# Fitting a nanobody to an IclR-type domain protein

The surface this nanobody covers is a patchwork of oily and charged side chains. Leucines from the target's helices form a hydrophobic stretch with a nearby methionine and phenylalanine, while the surrounding loops supply arginine, lysine and aspartate. The target is an HTH IclR-type domain-containing protein from Desulfobacterales.

Target sequence: MDIVSTDRPKMFFRKVTPADSSEIRLNADMIRLLMVIDENKDLLQISNEVGMDTSMLNQILPKLLELKLIEPVKKKNRFLSKKFLEDLRLNLSQAIGPMAQIVIEDTVAEMELKMSEIPGRQAAELISNIAREVPEENNQIEFKKTMIEIMKKNRL

Starting nanobody (VHH, 120 residues): QVQLQESGGGLVQPGGSLRLSCAASGSSPLILEMGWYRQAPGKQREQVATIILGGSTDYADSVKGRFTISRDNAKNTVYLQMNSLKPEDTAVYYCNAGWFNIKSGYYDSWGQGTQVTVSS

Predicted structure:
């Protein structure tokens, strides 16, 4: 089956501080692209903001990668969104009431993470750790099932 | 817009090796990722190995240490070196390319598949 998919997961990039080169020569287009790159912007958004077509991106983006000035961000390495964390809080509140936010914050701290920088790849670990703080077994099971479904919808 | 041509499948004894190739062609798309997926009869298609623009690779746990993905940037060709093959590696192997076009967005292309059979 020769299928062309219209819904491939978006790809993101973030800037990287060069480790061993202080004098990298960049042309104007490379500088313009580098200034727009942000891990919260996909290629379509970047292309539109910088005014580059696909041909220009194909020339410039690989050069920035080769120079180690940017790196790709896999979906699982992106940080959890504010919306995901709010969904987590609301669903945990249904299981344990008003202490939900405190339990989330404590669990994130125990994982040695910042609330604003929780990697997507650790979403399952976070949910599992929080679930252990749900004392009623049926509520724990339901919380985990709901959060697994939410993770699937967000392709985590 | 991106066409994929696989080659290199076949019949091999357990412990043997095969090398799969996949060449991508088409008008100047930005190819973001290439890789190999496999599907055994009655099972879902699963990722085997991928390599993204920039060179980072990802492997299924079941093939780590035995399979190696690489690519030739000049030819837009990806390779899968399969060593220490086991009967459970038997499947149709599909090449996949993820690519981007500003007018069209993000797309996948799939090859037709190549059969790999590991049998004593």
């Amino acid at each position: 089956m020769d299928i062309v998919s219209t819904d491939r997961p978006k790809m993101f990039f973030r800037k990287v501080t060069p480790a061993d080169s202080s004098e990298i020569r960049l042309n104007a287009d490379m500088i313009r692209l580098l200034m727009v790159i942000d891990e919260n912007k996909d290629l379509l958004q970047i292309s539109n903001e910088v005014g580059m077509d696909t041909s220009m991106l194909n020339q410039i983006l690989p050069k920035l990668l080769e120079l180690k000035l940017i790196e790709p961000v896999k979906k699982k390495n992106r940080f959890l969104s504010k919306k995901f964390l709010e969904d987590l809080r609301l669903n945990l509140s249904q299981a344990i009431g008003p202490m939900a936010q405190i339990v989330i914050e404590d669990t994130v701290a125990e994982m040695e993470l910042k609330m604003s920088e929780i990697p997507g790849r650790q979403a399952a670990e976070l949910i599992s750790n929080i679930a252990r703080e749900v004392p009623e077994e049926n509520n724990q099971i339901e919380f985990k099932k709901t959060m697994i479904e939410i993770m699937k919808k967000n392709r985590l | 817009q991106v066409q994929l041509q696989e080659s290199g499948g076949g019949l091999v004894q357990p412990g043997g090796s095969l090398r799969l190739s996949c060449a991508a062609s088409g008008s100047s798309p930005l190819i973001l990722e290439m890789g190999w997926y496999r599907q055994a009869p009655g099972k879902q298609r699963e990722q085997v190995a991928t390599i993204i623009l920039g060179g980072s690779t990802d492997y299924a746990d079941s093939v780590k240490g035995r399979f190696t993905i690489s690519r030739d940037n000049a030819k837009n060709t990806v390779y899968l070196q399969m060593n220490s093959l086991k009967p459970e590696d038997t499947a149709v192997y599909y090449c996949n390319a993820g690519w981007f076009n500003i007018k069209s967005g993000y797309y996948d292309s799939w090859g037709q598949g190549t059969q790999v059979t590991v049998s004593s």

Residues are numbered sequentially along each chain, without an antibody numbering scheme. All structures and outcomes here come from computation, so a ranking describes the quality of a predicted interface that no experiment has tested.

All three of the binder's CDR loops reach the target in the starting model. In CDR1, L30 lies against target N58, L32 rests on target M11 and L43, and E33 forms a salt bridge with target R8. CDR2 adds the hydrophobic I52 and L53, while CDR3 engages through F100, I102, Y106, Y107 and D108.

Each round applies substitutions chosen by a script to the template, the best design so far. A variant replaces the template only if it ranks higher.

## Round 1: S109Y

With S109Y in CDR3, the design ranks far lower. The serine has no lasting contact with the target, yet the tyrosine variant cannot be placed reliably. A bulky ring might disturb the loop beside binder D108, but the contacts themselves offer no explanation.

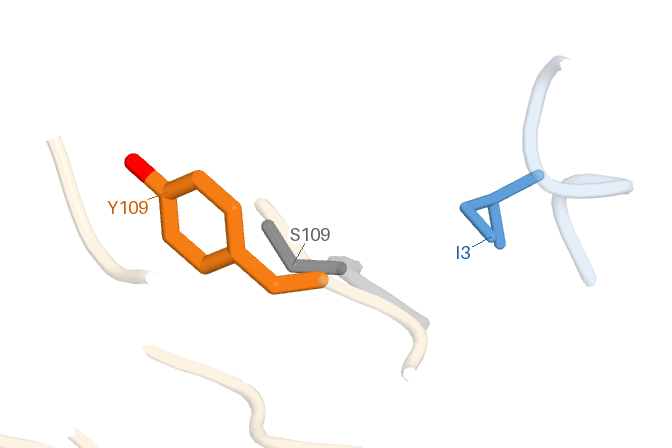
S109Y near target I3, with the old side chain in gray, the new one in orange and the target's residues in blue. Only one of the repeated predictions is pictured each time, with dashes for its possible hydrogen bonds; the discussion ignores those that don't recur across predictions.

## Round 2: S56Q and T57W

The CDR2 pair S56Q and T57W leaves the ranking essentially unchanged. Glutamine settles against target K74, which the serine only grazes, while neither threonine nor tryptophan at position 57 keeps a contact. The extra packing brings no evident benefit, and the starting design remains the template.

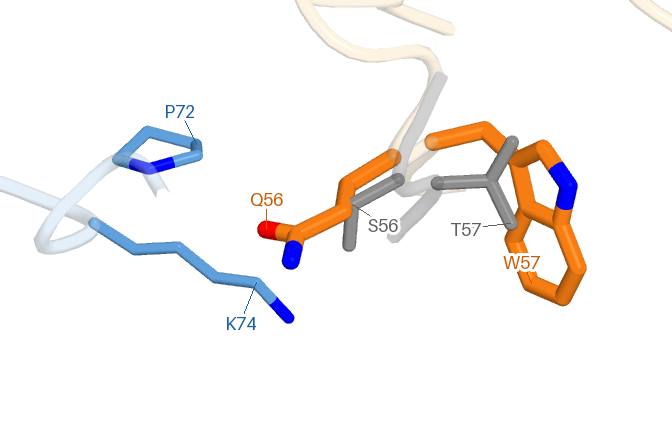
S56Q and T57W, shown with target P72 and K74.

## Round 3: S56R

S56R, at the same CDR2 position, improves the modelled interface. The binder shifts, and the serine's light touch on target K74 gives way to an equally light one between the arginine and target P72. A positive charge may suit the neighborhood of target E71, although no salt bridge appears in this model and the cause of the gain is uncertain. R56 joins the template.

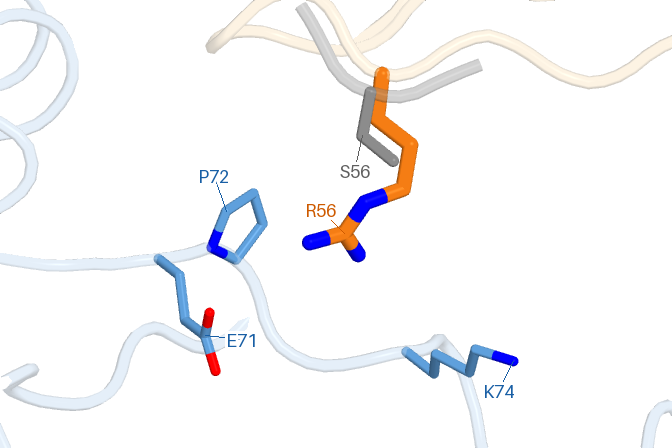
S56R beside target E71, P72 and K74.

## Round 4: P29R, G54D and D108L

Combining P29R in CDR1, G54D in CDR2 and D108L in CDR3 makes the modelled interface deteriorate sharply. No dependable pose emerges.

In the template, P29 skims target T54 and N58, G54 skims target L65, and D108 forms a salt bridge with target R8. Leucine cannot replace that charge pairing, and aspartate at 54 would bring a charge close to a hydrophobic side chain. Either could hurt, as could the arginine, but their effects cannot be separated.

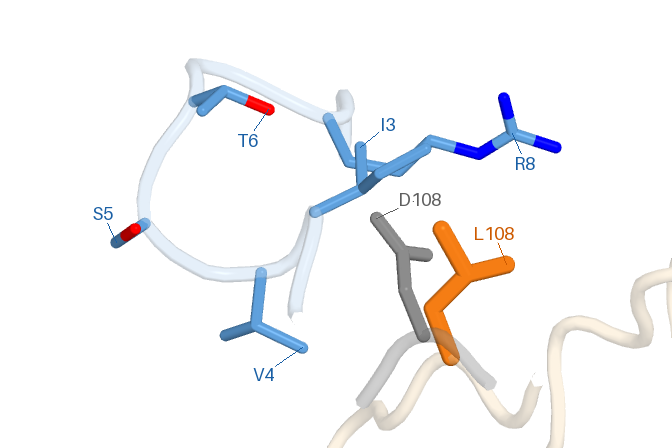
D108L with the target's I3 to T6 segment and R8.

## Round 5: L30F

L30F in CDR1 ranks far below the template. Leucine sits against target N58, whereas the phenylalanine variant finds no convincing placement. Both side chains are hydrophobic, which suggests that size or shape matters against this helix.

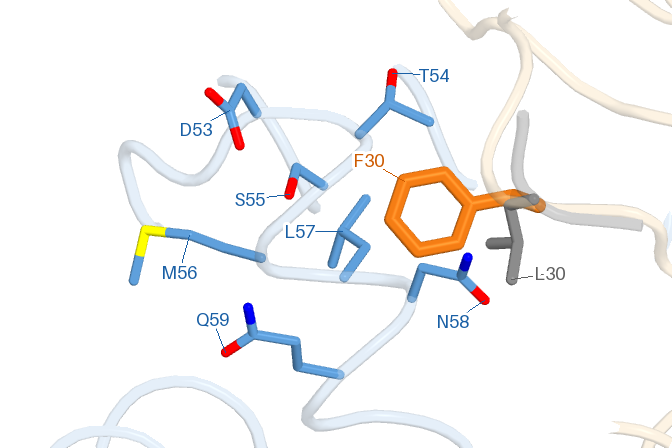
L30F, with the variant laid onto the earlier design's pose beside target D53 through Q59.

## Round 6: L32T and Y106G

The modelled interface deteriorates badly when L32T in CDR1 accompanies Y106G in CDR3. In the template, L32 covers target M11 and L43. Binder Y106 lies against target K10, D42 and L43 and hydrogen bonds to the backbone of M11 and L43.

The variant has no trustworthy pose. Both substitutions remove material from around target L43, a plausible cause, though neither can be blamed individually.

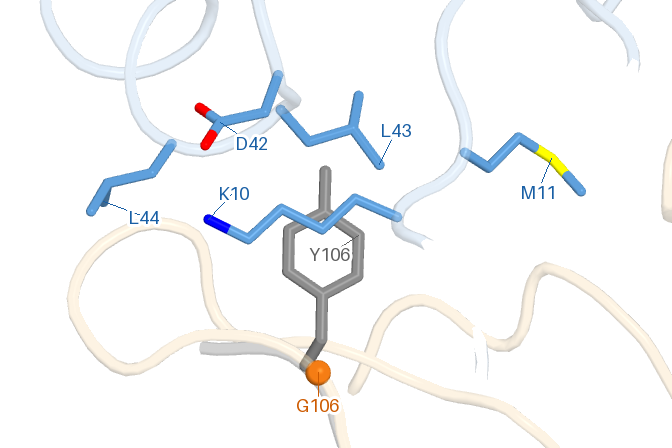
Y106G, with the variant superimposed on the earlier design's pose near target K10, M11, D42, L43 and L44.

## Round 7: Y106N

On its own, Y106N in CDR3 ranks lower. The short asparagine only brushes target K10, giving up the tyrosine's broad packing and its hydrogen bonds to the target backbone. The binder shifts and its I102 gains contact with target D53 and T54, apparently too little to compensate in this template.

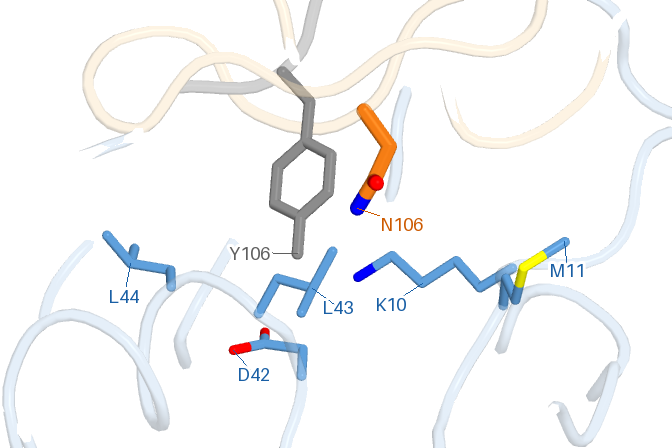
Y106N among target K10, M11, D42, L43 and L44.

## Round 8: Y106F

Y106F brings a steep fall in rank. Phenylalanine keeps the ring and lacks only the hydroxyl, yet the binder no longer has a well-defined position. The hydroxyl may help seat the ring beside the target's polar backbone. Since asparagine does less harm, a wholly nonpolar ring seems a poorer match here than a small polar group.

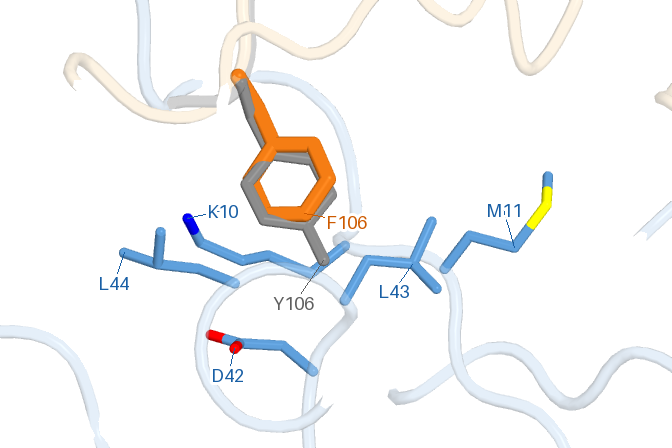
Y106F with target K10, M11 and D42 through L44.

## Round 9: L32D

After L32D in CDR1, the modelled interface deteriorates severely. The leucine's contact with target M11 and L43 is hydrophobic, and with aspartate no reliable pose is found. Burying a carboxylate between those side chains would strip away its water without offering a partner charge, which probably accounts for the result.

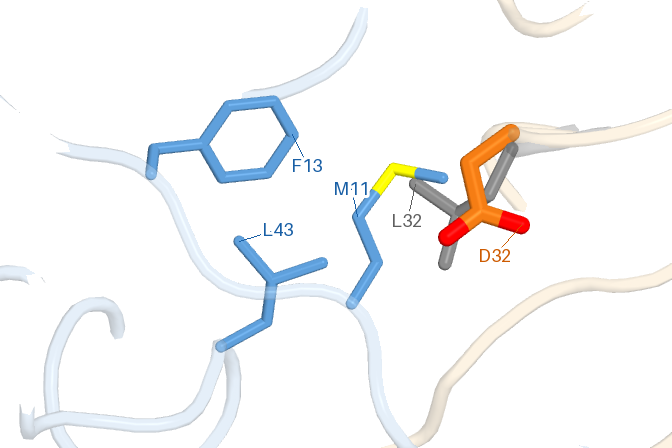
L32D, with the variant laid onto the earlier design's pose next to target M11, F13 and L43.

## Round 10: F100L

The CDR3 substitution F100L ranks much lower. Phenylalanine spans target L43 and L44, while the leucine variant cannot be positioned with confidence. A broad, flat ring may cover these adjacent leucines in a way that a smaller, branched side chain cannot.

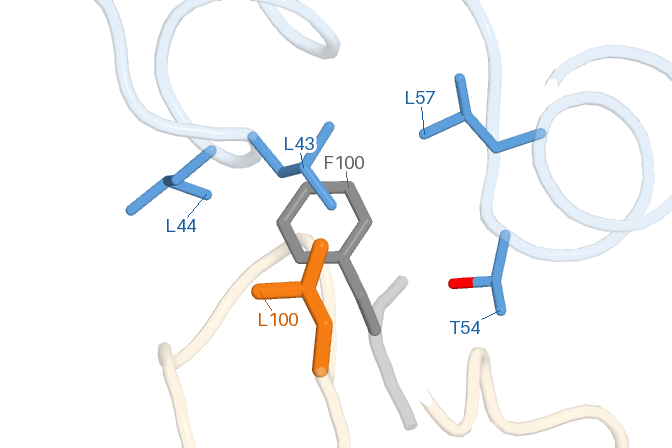
F100L facing target L43, L44, T54 and L57.

## Round 11: L30P

With L30P in CDR1, the modelled interface deteriorates. The binder adopts a different pose, in which the proline meets target P62 in place of the leucine's partner, N58. Proline shortens the side chain's reach and constrains the backbone, and either effect could drive the rearrangement. The template still carries only S56R.

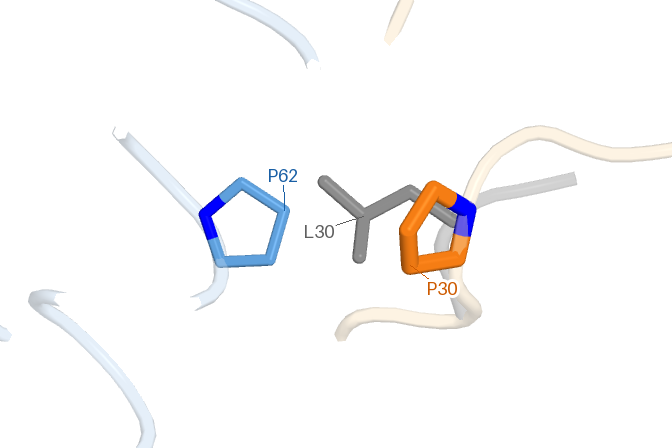
L30P near target P62, with the old binder laid onto the new pose.

## Round 12: L53I and I102T

Together, L53I in CDR2 and I102T in CDR3 rank higher. Position 53 keeps its contact with target L65 and exchanges P62 for F13, so its surroundings stay hydrophobic. Position 102 leaves target S47 to lie against D53 and T54, retaining its backbone hydrogen bond to T54 and adding one from the threonine side chain.

Threonine is branched like isoleucine but carries a hydroxyl, which plausibly suits this polar spot. The gain could come from either substitution or both, and both enter the template.

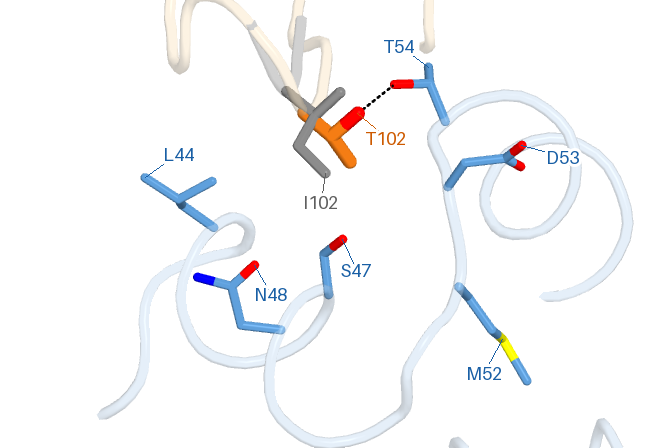
I102T with nearby target residues including S47, D53 and T54.

## Round 13: P29A

P29A in CDR1 makes no appreciable difference to the ranking. Position 29 now hydrogen bonds to target N58 through its backbone, and alanine does this just as proline does. Elsewhere, binder Y107 gains contact with target V4, while binder E33 loses a salt bridge to target K74. The template stays as it is.

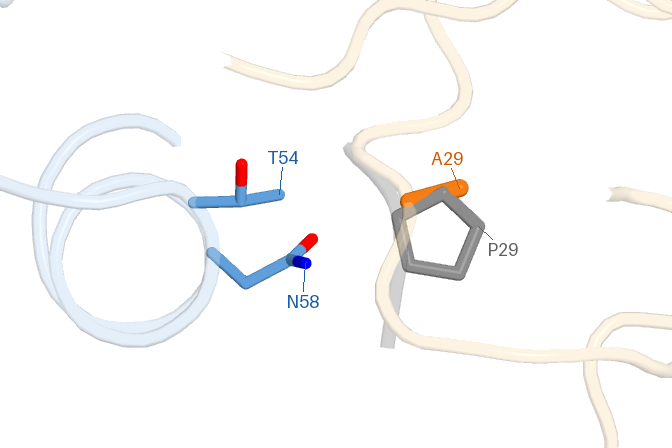
P29A alongside target T54 and N58.

## Round 14: I53F

I53F in CDR2 sends the design far down the ranking. The ring keeps contact with target L65 but lies against P62 instead of F13. Binder R56 gains a hydrogen bond to the backbone of target P72, while binder Y106 loses its packing against target L43.

Leucine at 53 also touches target P62 and L65 in the earlier template, so those partners alone hardly explain so large a drop. The ring may be too bulky to let the rest of the binder sit well.

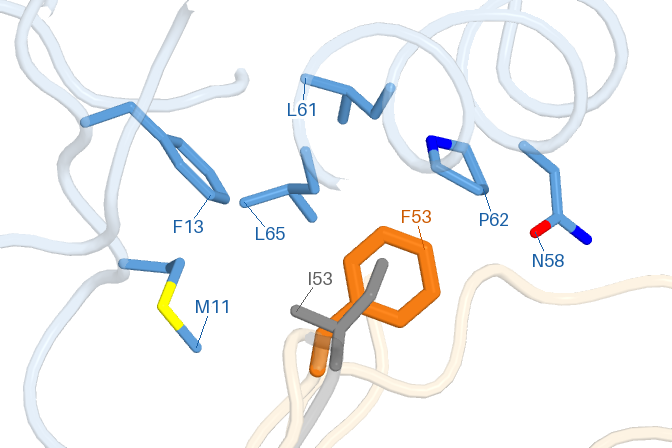
I53F amid target residues including F13, P62 and L65.

## Round 15: Y106N

Applied to the current template, Y106N ranks about level with it. The tyrosine's packing and hydrogen bonds around target K10, M11, D42 and L43 disappear, and the asparagine's backbone bonds to the backbone of target S5.

The same substitution costs rank in round 7. The templates differ only by L53I and I102T, so that pair may make the binder less dependent on the tyrosine. A substitution's effect can change with its background. With nothing gained, Y106 stays.

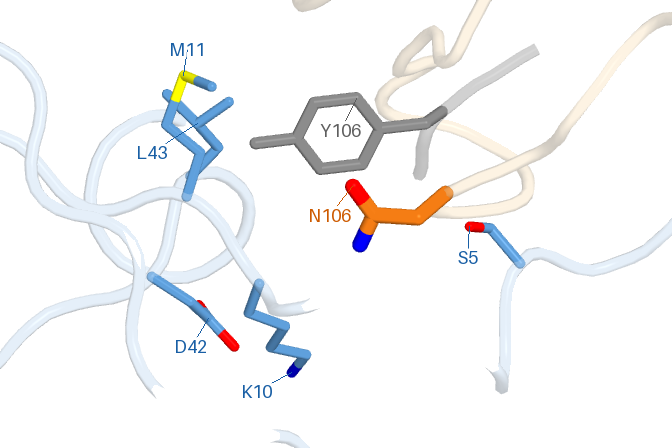
Y106N shown with target S5, K10, M11, D42 and L43.

## Round 16: P29A, I52D and G98F

The modelled interface improves with P29A in CDR1, I52D in CDR2 and G98F in CDR3. Alanine preserves the backbone hydrogen bond to target N58. Aspartate only grazes target M11 and P72, where isoleucine is in firm contact, and phenylalanine leans against target R8, which glycine scarcely reaches. Binder R56 also gains a salt bridge with target E71, while binder Y106 loses its hydrogen bond to the backbone of target M11.

An aromatic ring offers a good surface for arginine, and the new charge pair may offset looser packing at 52. P29A alone is neutral in round 13, which points toward the other substitutions without distinguishing them. All three are carried forward.

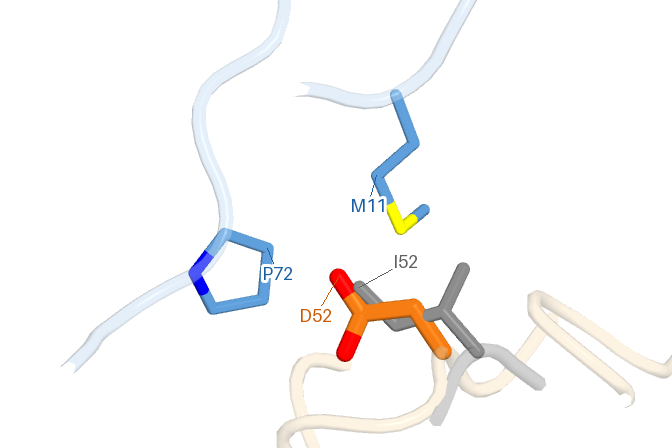
I52D next to target M11 and P72.

## Round 17: L30N, L32W and S109I

A variant with L30N and L32W in CDR1 and S109I in CDR3 ranks far lower. In the template, L30 nestles among target L43, N58 and L61, and L32 covers M11 and L43. The variant sits differently, with asparagine making no stable contact and tryptophan lying on target E71 and P72. Position 109 stays unengaged. Losing the leucines' fit around target L43 is a likely cause, though no single substitution is isolated.

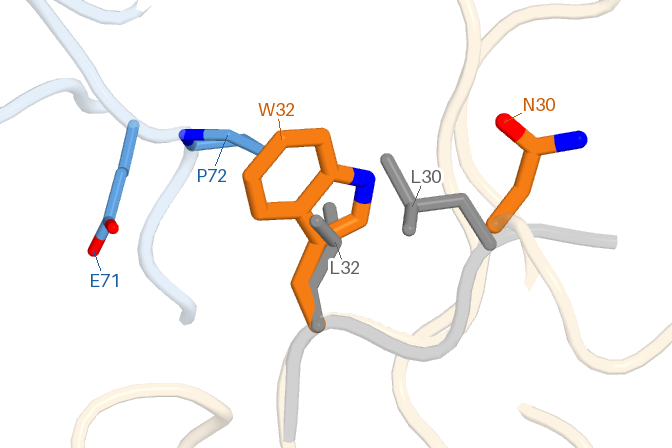
L32W and L30N with target E71 and P72, the old binder being laid onto the new pose.

## Round 18: L30F and Y106F

Pairing L30F in CDR1 with Y106F in CDR3 causes a large deterioration in the modelled interface. F30 keeps the leucine's partners and adds target L57 and P62, and binder L32 picks up target F13. F106, however, touches target D42 in place of K10 and L43 and loses the hydrogen bond to the L43 backbone.

Each substitution also ranks far lower alone in an earlier template, so both may contribute. Touching more of the target does not necessarily mean fitting it better.

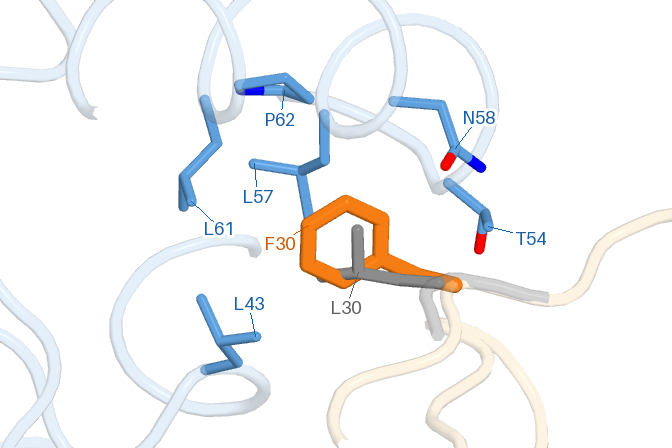
L30F against target residues including L43, L57, N58, L61 and P62.

## The final design

The best design overall is the one from round 16: QVQLQESGGGLVQPGGSLRLSCAASGSSALILEMGWYRQAPGKQREQVATIDIGGRTDYADSVKGRFTISRDNAKNTVYLQMNSLKPEDTAVYYCNAFWFNTKSGYYDSWGQGTQVTVSS

It carries P29A, I52D, L53I, S56R, G98F and I102T. It ranks far higher than the starting nanobody, and its interface is predicted with moderate confidence.

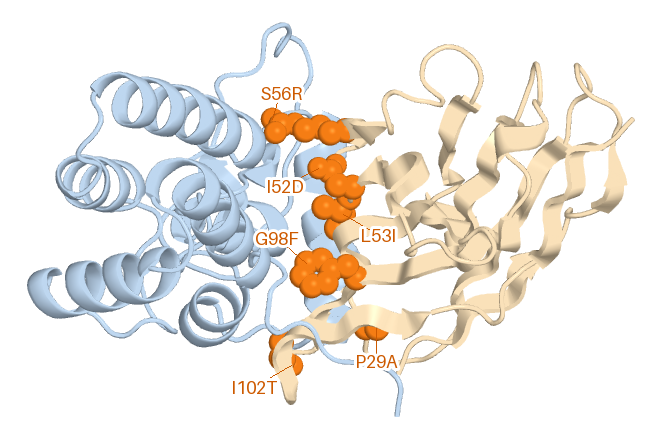
The whole final complex, with the target in pale blue, the binder in pale orange and the side chains that differ from the start as orange spheres.

## What this target wants from a binder

The predictions favor a closely fitted hydrophobic center around target L43, made by leucines at binder positions 30 and 32 and phenylalanine at 100. Tyrosine at 106 adds packing and a hydrogen bond to the target backbone, though asparagine matches it in one background. At 53, a branched aliphatic side chain is preferred, with isoleucine reaching target F13 and L65.

Around that center, the favored design complements the target's polar groups. Binder E33 and D108 pair with target R8, supported by a hydrogen bond from N96 and the ring of F98, and E33 also pairs with target K74. Binder R56 meets target E71, T102 hydrogen bonds to target T54, and the backbone at 29 bonds to target N58. Of the retained substitutions, only S56R shows a gain by itself, so the others are supported as combinations.

The predictions disfavor aspartate at 32, proline at 30, leucine at 100, tyrosine at 109, and phenylalanine at 30, 53 or 106. Removing the acid at 108 also looks risky, although it is tested only alongside other changes. Overall, they favor preserving the shape of the hydrophobic center, where even conservative substitutions can be costly, and matching the charges and hydrogen bonds around its edge.